# Substitutions in a minibinder against Pc22g12680

The binder covered a surface of the Pc22g12680 protein, from the Penicillium chrysogenum species complex, formed by an exposed β-strand and the helix beside it. In the starting model, the first strand of the 70-residue binder paired with that strand, and its first helix lay against the target's helix.

Target sequence: MASSSVFPFHLGETSNERVKLTPFNPEQHCETFFRISSFHPEIYTHLPLLPPTSATELKSLFYSDSTNHILSFSNPESFAFAIIDKTRPPSPEDPEGELAGTVSFIRTSPTNLRTEIGFIVILPPYQRTHVATNAVGLALRLAFACTENGGLGLRRVHWSASTMNLARPKKWNTRRCAK

Starting binder sequence: MKTFRFTITKSGRPIPGFDELIDRILEALENNDADDLKAAVLEVLREFRAEHPDAGWIRVEVTEEDEDDE

Backbone model:
Amino acid sequence: MASSSVFPFHLGETSNERVKLTPFNPEQHCETFFRISSFHPEIYTHLPLLPPTSATELKSLFYSDSTNHILSFSNPESFAFAIIDKTRPPSPEDPEGELAGTVSFIRTSPTNLRTEIGFIVILPPYQRTHVATNAVGLALRLAFACTENGGLGLRRVHWSASTMNLARPKKWNTRRCAK
Amino acid sequence: MKTFRFTITKSGRPIPGFDELIDRILEALENNDADDLKAAVLEVLREFRAEHPDAGWIRVEVTEEDEDDE
Repeated sequence: MASSSVFPFHLGETSNERVKLTPFNPEQHCETFFRISSFHPEIYTHLPLLPPTSATELKSLFYSDSTNHILSFSNPESFAFAIIDKTRPPSPEDPEGELAGTVSFIRTSPTNLRTEIGFIVILPPYQRTHVATNAVGLALRLAFACTENGGLGLRRVHWSASTMNLARPKKWNTRRCAK
Repeated sequence: MKTFRFTITKSGRPIPGFDELIDRILEALENNDADDLKAAVLEVLREFRAEHPDAGWIRVEVTEEDEDDE
């Protein structure tokens, strides 16, 4: 049972002005993640896992011996980030903002220089905001960045997007308004 | 509800403006209805290539996933 990820790249935090990705820490993040998500089981509808029934069960997925579970620290192809919304006040889960969700590299191949950005869960209070776009953008930049800059140095990245998480009303786009 | 699969493939050489391209693709995902997403993303790529004619090799693929489940 691994207490930290066996992922072949050493990954730290990456951030922009609005969002931070930080390695998912079960002791720091699972309580809040579970609390918010337990009121919204619909967020699990298209994910490859059953909704956990407790924060303890959620933590156990990370510490399992499974080499194939997308959350497990023992899976060498997967690495999970917590998404921190930096536009919110400091919280118990992070001094730079609030936990807004999770995003992972999954099915990563260092040999084939490819990964997938998957297991994207945006907690409902943060859906239809800047959070999802910035999280995927940070993950894409990290995936393609050279290893000398702390990236994965990859050449092929894919992800799947559901209109539930990324679709916004057309009249409201923060980049459009920020001009 | 629709699901789209995106794939970005690039050469190993640095591509000027690549981070800007990523931002524009993600902006297209936010600003377009599902029926227009594929076309909007491909238009971003066409615009990027026109603005950066000497950029290295980039391929962007967008596939609409059907709701067929086993």

All structures and outcomes were computed, and none was measured. Each design was made from, and compared with, the best design up to that point, called the parent sequence.

## Asp19Asn and Ile25Glu

Asparagine was put in place of Asp19, which formed a salt bridge with target Arg141, and glutamate in place of Ile25, which had no consistent target contact. The result was a much worse predicted binder, and it was discarded. The model could not place it reliably on the target. A charge at a formerly hydrophobic position may have disturbed the binder's first helix, but the substitutions were not separated.

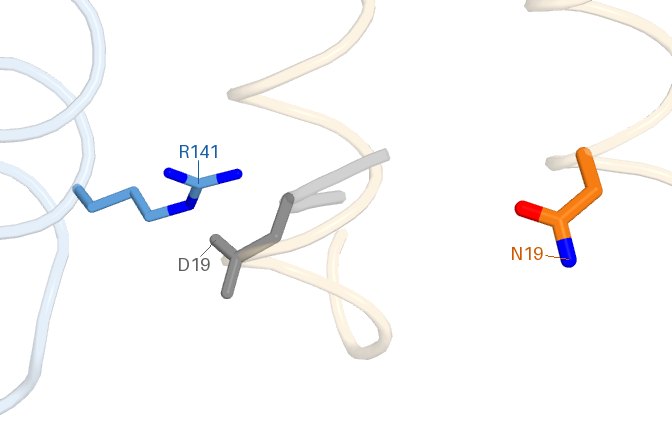
Asp19Asn, overlaid on the parent's pose near target Arg141, with the old side chain gray, the new one orange and target residues blue. Only one of the repeated predictions is pictured each time, with dashes for its possible hydrogen bonds; the text follows the consensus of the predictions, so the two can differ.

## Asp19Asn, Ile22Tyr and Glu30Leu

Asparagine again replaced Asp19. Tyrosine replaced Ile22, which rested against target Leu140 and Arg141, and leucine replaced Glu30, which hydrogen-bonded to target Thr133 and touched Arg168. This design was predicted to engage the target far less strongly than the parent sequence and was set aside. Tyr22 kept the same neighbours, while Leu30 retained only packing with Thr133. Binder residues 19 and 23 both lost their salt bridges to Arg141, and binder Arg5 came near the like-charged target Arg114. The bulkier tyrosine may have unsettled the helix packing.

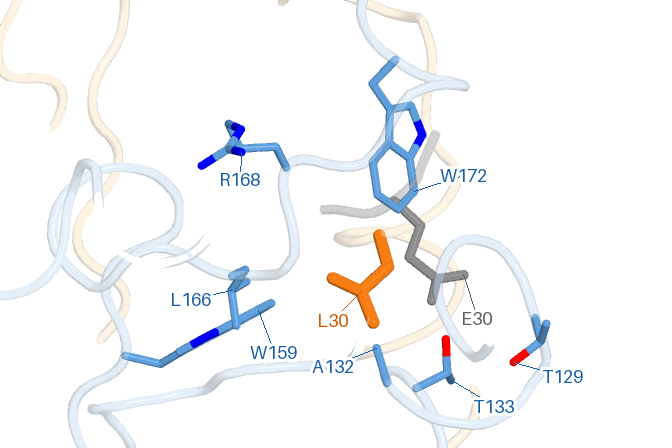
Glu30Leu among target residues including Thr133, Trp159 and Arg168.

## Leu26Asn and Glu30Tyr

Asparagine took the place of Leu26, which lay against target Thr133 and Val136, and tyrosine that of Glu30, the other partner of Thr133. The design was dropped, with weaker binding predicted. Asn26 no longer reached Val136, and Tyr30 exchanged the glutamate's contacts for target Ala167. A small polar amide probably suited this nonpolar patch poorly, although either substitution could have contributed.

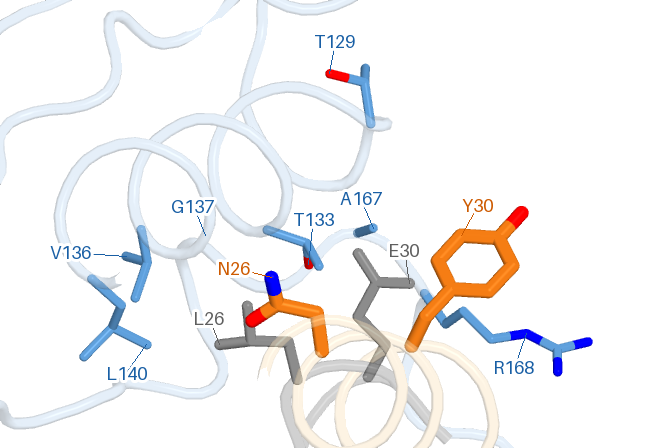
Leu26Asn and Glu30Tyr, with target residues including Thr133, Val136 and Ala167.

## Phe4Ile, Lys10Leu and Glu27Gly

This design had isoleucine in place of Phe4, leucine in place of Lys10 and glycine in place of Glu27. Phe4 and Lys10 made backbone hydrogen bonds with target Ala161 and Arg155, respectively. Lys10 also touched target Phe144, while Glu27 had no regular partner. Modelled binding was much worse, and the design was rejected. Those contacts survived, but the binder shifted and its Leu26 left target Val136. The contacts explained little, though glycine may have destabilized the helix.

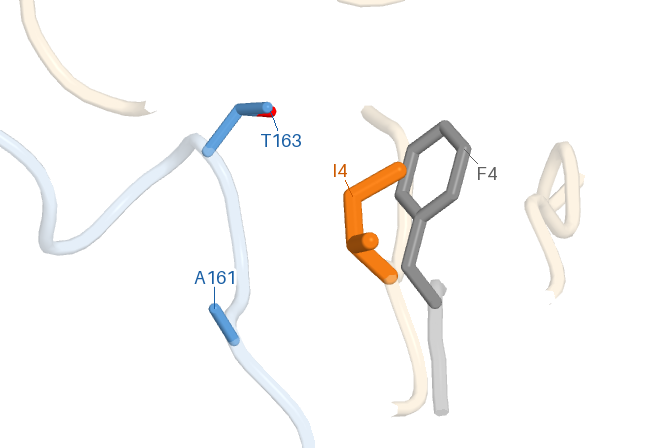
Phe4Ile beside target Ala161 and Thr163.

## Lys10Gln, Ser11Asp and Glu27Val

Glutamine replaced Lys10, next to target Phe144 and Arg155; aspartate replaced Ser11, which grazed Arg155; and valine replaced the non-contacting Glu27. The design was expected to bind about as strongly as the parent sequence, which was retained. Gln10 kept the lysine's contacts, and it, Asp11 and binder Gly12 added hydrogen bonds to Arg155. Such bonds at the end of a strand may have gained little over bonds to water.

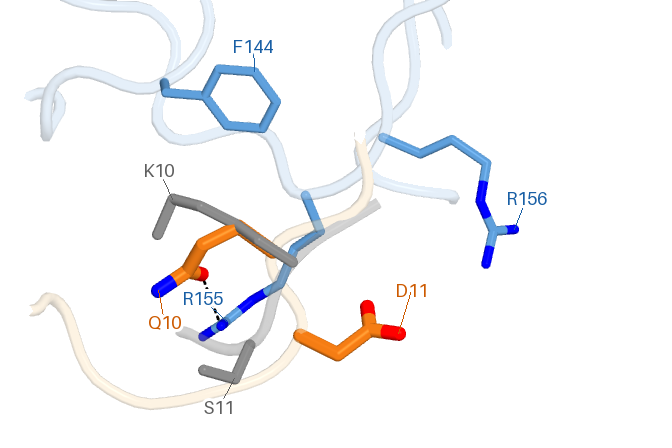
Lys10Gln and Ser11Asp near target Phe144, Arg155 and Arg156.

## Thr9Trp and Asn31Tyr

Tryptophan was put in place of Thr9, which brushed target Arg155 and Arg156, and tyrosine in place of Asn31, which just reached target Lys170. No clear gain or loss was predicted, and neither substitution was kept. Trp9 lay against Arg156 and Tyr31 remained peripheral. Binder Arg5 gained a hydrogen bond to target Ser160, while binder Glu30 lost target Thr133, so small effects may have cancelled.

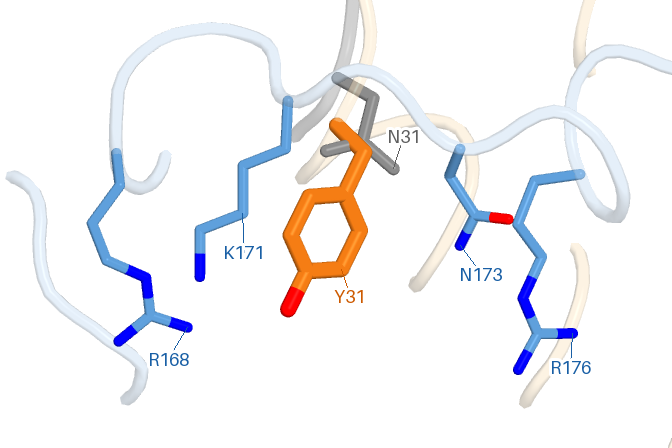
Asn31Tyr near target Arg168, Lys171, Asn173 and Arg176.

## Phe6Ile and Asp19Asn

Isoleucine replaced Phe6, which paired with the backbone of target Trp159 and packed against that residue and Ala161. Asparagine replaced Asp19, the salt-bridge partner of target Arg141. The pair gave a better predicted binder and became the parent sequence. Ile6 preserved the phenylalanine's contacts, and binder Leu26 now reached Trp159. Isoleucine favors β-strands, and its smaller size may have let the helix approach. Asn19 still touched Arg141, so that salt bridge appeared dispensable, although neither substitution could be credited alone.

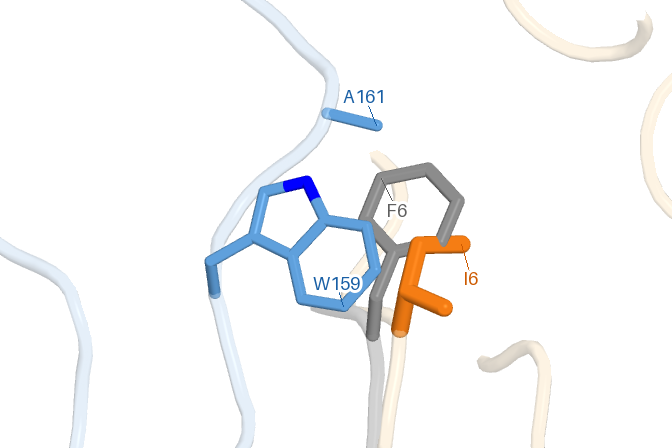
Phe6Ile beside target Trp159 and Ala161.

## Arg5His and Lys10Tyr

Histidine took the place of Arg5, which lay along target His158 and hydrogen-bonded to it, and tyrosine that of Lys10, the neighbour of target Phe144. The design engaged the target less strongly than the parent sequence in the prediction and was not kept. His5 bonded to target Ser160 instead, and Tyr10 kept its backbone bond but left Phe144. New hydrogen bonds formed along the strand, yet apparently did not make up for lost packing on His158 and Phe144.

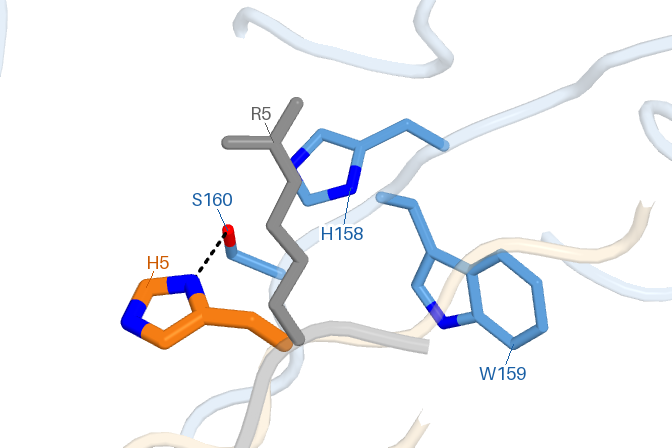
Arg5His beside target His158, Trp159 and Ser160.

## Gly12Pro and Leu26Met

Proline replaced Gly12, in a loop that grazed target Arg155, and methionine replaced Leu26, which by then touched target Val136, Leu140 and Trp159. Predicted binding was essentially level, so the parent sequence stood. Pro12 rested on Arg155, and Met26 contacted target Thr133, Val136 and Trp159. Methionine, similarly sized and nonpolar, probably filled the site much as leucine had.

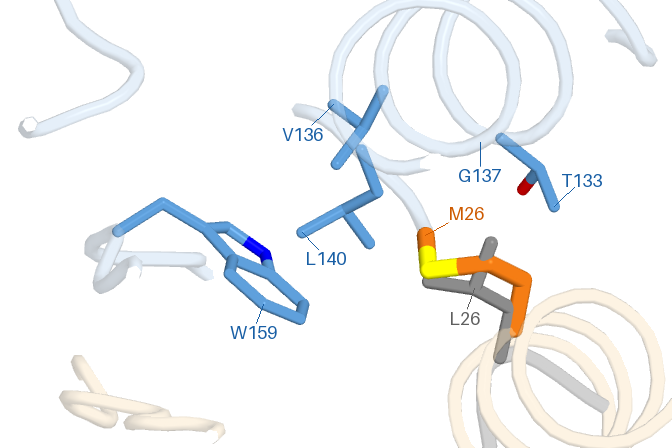
Leu26Met among target Thr133, Val136, Gly137, Leu140 and Trp159.

## Ile6Asn and Lys10Trp

Asparagine was put in place of Ile6, which packed against target Trp159 and Ala161, and tryptophan in place of Lys10, beside target Phe144 and Arg155. This produced a far worse binder in the model, and it was discarded. Trp10 lay against both of its neighbours, but Asn6 lost Ala161, the binder moved, and its Ile22 left target Arg141. Burying a polar amide beside Trp159 was a plausible cost, though the bulk of Trp10 could also have mattered.

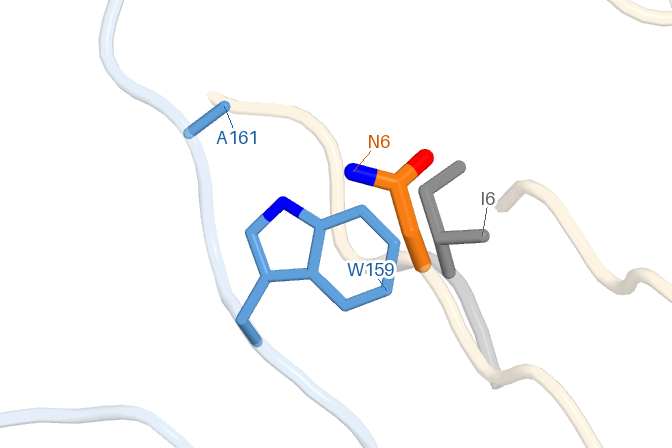
Ile6Asn beside target Trp159 and Ala161.

## Lys2His, Ile6Val and Leu26Arg

Histidine replaced Lys2, which skimmed target Ser162. Valine replaced Ile6 and arginine replaced Leu26, both of which touched target Trp159. The design was predicted to bind far less strongly than the parent sequence and was dropped. His2 gained backbone bonding to target Thr163, but Val6 fell short of Ala161 and the binder was displaced. Arg26 abandoned the leucine's hydrophobic partners for target Asn134 and Gly137, suggesting that the patch accommodated a charge poorly.

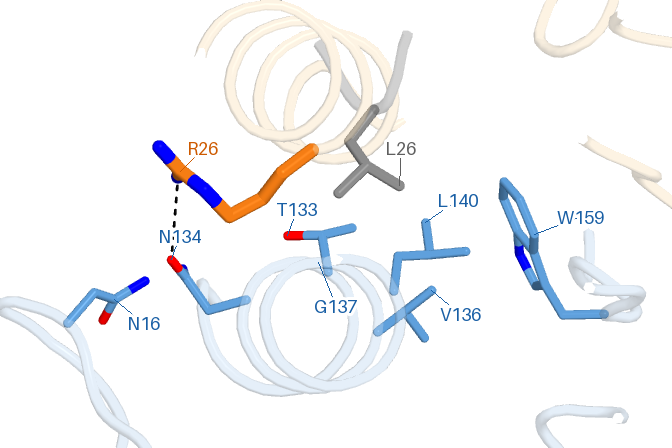
Leu26Arg among target residues including Asn134, Val136, Gly137, Leu140 and Trp159.

## Phe4Asp, Ile8Arg and Ile22Thr

This design had aspartate in place of Phe4, arginine in place of Ile8 and threonine in place of Ile22. Phe4 paired with target Ala161, Ile8 paired with target Val157 and touched Phe144 and Trp159, and Ile22 met target Leu140 and Arg141. It was rejected, with much weaker binding predicted. No dependable binding arrangement emerged. Making three hydrophobic positions polar or charged probably damaged the interface, the binder's fold or both.

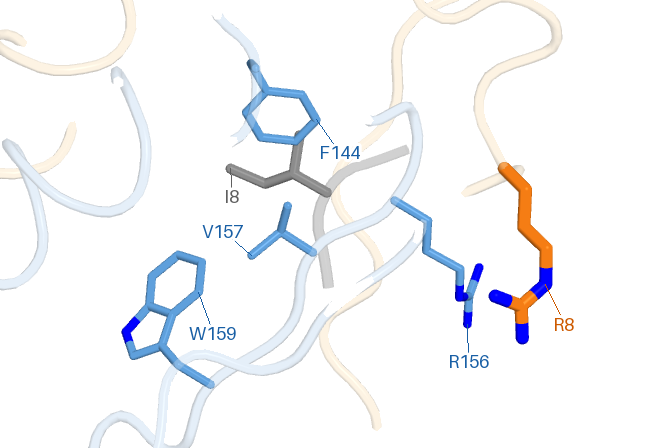
Ile8Arg, overlaid on the parent's pose, with target Phe144, Arg156, Val157 and Trp159.

## Thr3Val and Glu70Leu

Valine replaced Thr3, in slight contact with target Ser160 and Ser162, and leucine replaced the terminal Glu70, which grazed target His46. Predicted binding was about unchanged, and neither substitution was carried forward. Both new side chains made only glancing contacts, probably too exposed for added hydrophobicity to help.

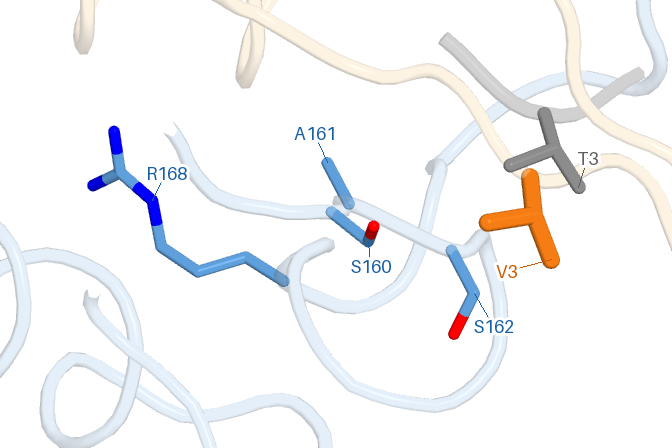
Thr3Val near target Ser160, Ala161, Ser162 and Arg168.

## Arg5Lys and Glu67Gln

Lysine took the place of Arg5, the partner of target His158, and glutamine that of Glu67, which had no lasting target contact. The design was computed to engage the target about as strongly as the parent sequence, which was retained. Lys5 lost the hydrogen bond but still lay along His158, suggesting that packing by a long side chain mattered more. Binder Leu26 also lost target Trp159 without evident cost.

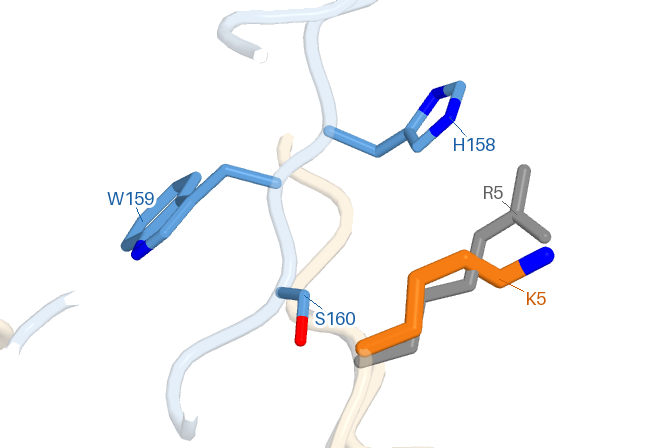
Arg5Lys beside target His158, Trp159 and Ser160.

## Thr9Glu, Asp33Pro and Leu37Tyr

Glutamate replaced Thr9, which brushed target Arg155 and Arg156. Proline replaced Asp33 in a loop and tyrosine replaced Leu37 in the second helix, where neither old residue had a consistent target contact. The design was kept, with stronger binding predicted. Glu9 formed a salt bridge with Arg156, Tyr37 reached target Ala161, and Pro33 just touched target Pro169. Binder Ile8 also gained target Leu140. Charge pairing and added aromatic packing were both plausible contributors, but were not tested separately.

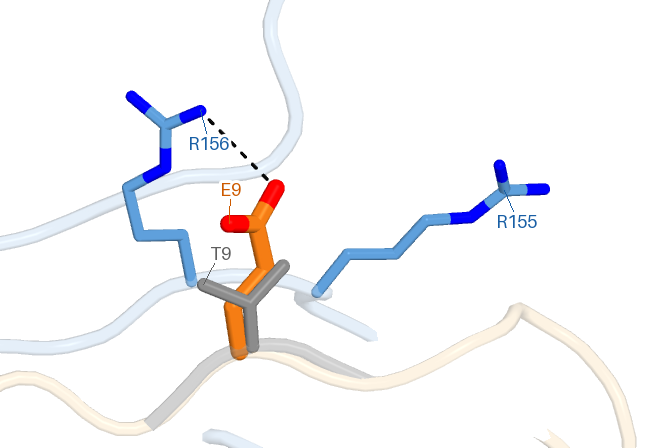
Thr9Glu near target Arg155 and Arg156.

## The final design and the target's preferences

The best design combined Phe6Ile, Thr9Glu, Asp19Asn, Asp33Pro and Leu37Tyr. Its interface was modelled with confidence, and its predicted binding was far better than that of the starting design.

Final binder sequence: MKTFRITIEKSGRPIPGFNELIDRILEALENNPADDYKAAVLEVLREFRAEHPDAGWIRVEVTEEDEDDE

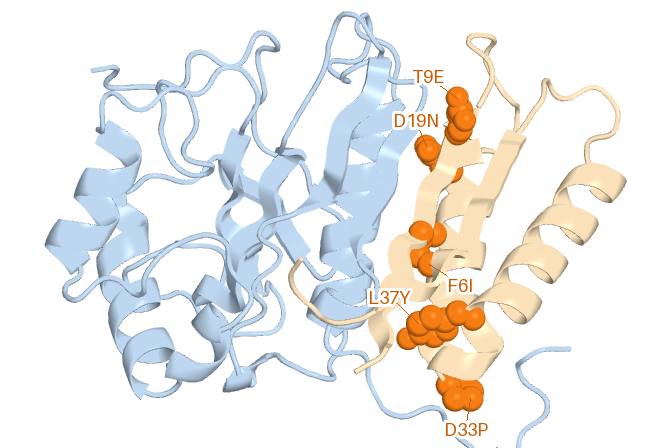
The final complex, with the target pale blue, the binder pale orange and side chains that differ from the start as orange spheres.

The predictions favored a binder strand whose residues 4, 6, 8 and 10 paired with the backbone of target Ala161, Trp159, Val157 and Arg155. Hydrophobic side chains carried the centre: binder Ile6, Ile8, Phe18, Ile22, Leu26, Leu29 and Tyr37 covered target Val136, Leu140, Phe144, Trp159 and Ala161. Isoleucine suited position 6, and leucine or methionine suited position 26.

Around this centre, the favored designs had a long side chain at binder position 5 along target His158, and lysine or glutamine at position 10 against Phe144. The best design paired binder Glu9 and Asp23 with target Arg156 and Arg141, while position 19 needed no charge.

Polar or charged residues at binder positions 6, 8, 22 and 26, and leucine or aromatic residues at 10 and 30, appeared only in designs with weaker predicted binding. The predictions therefore argued for avoiding them, with the caution that each was tried alongside other substitutions.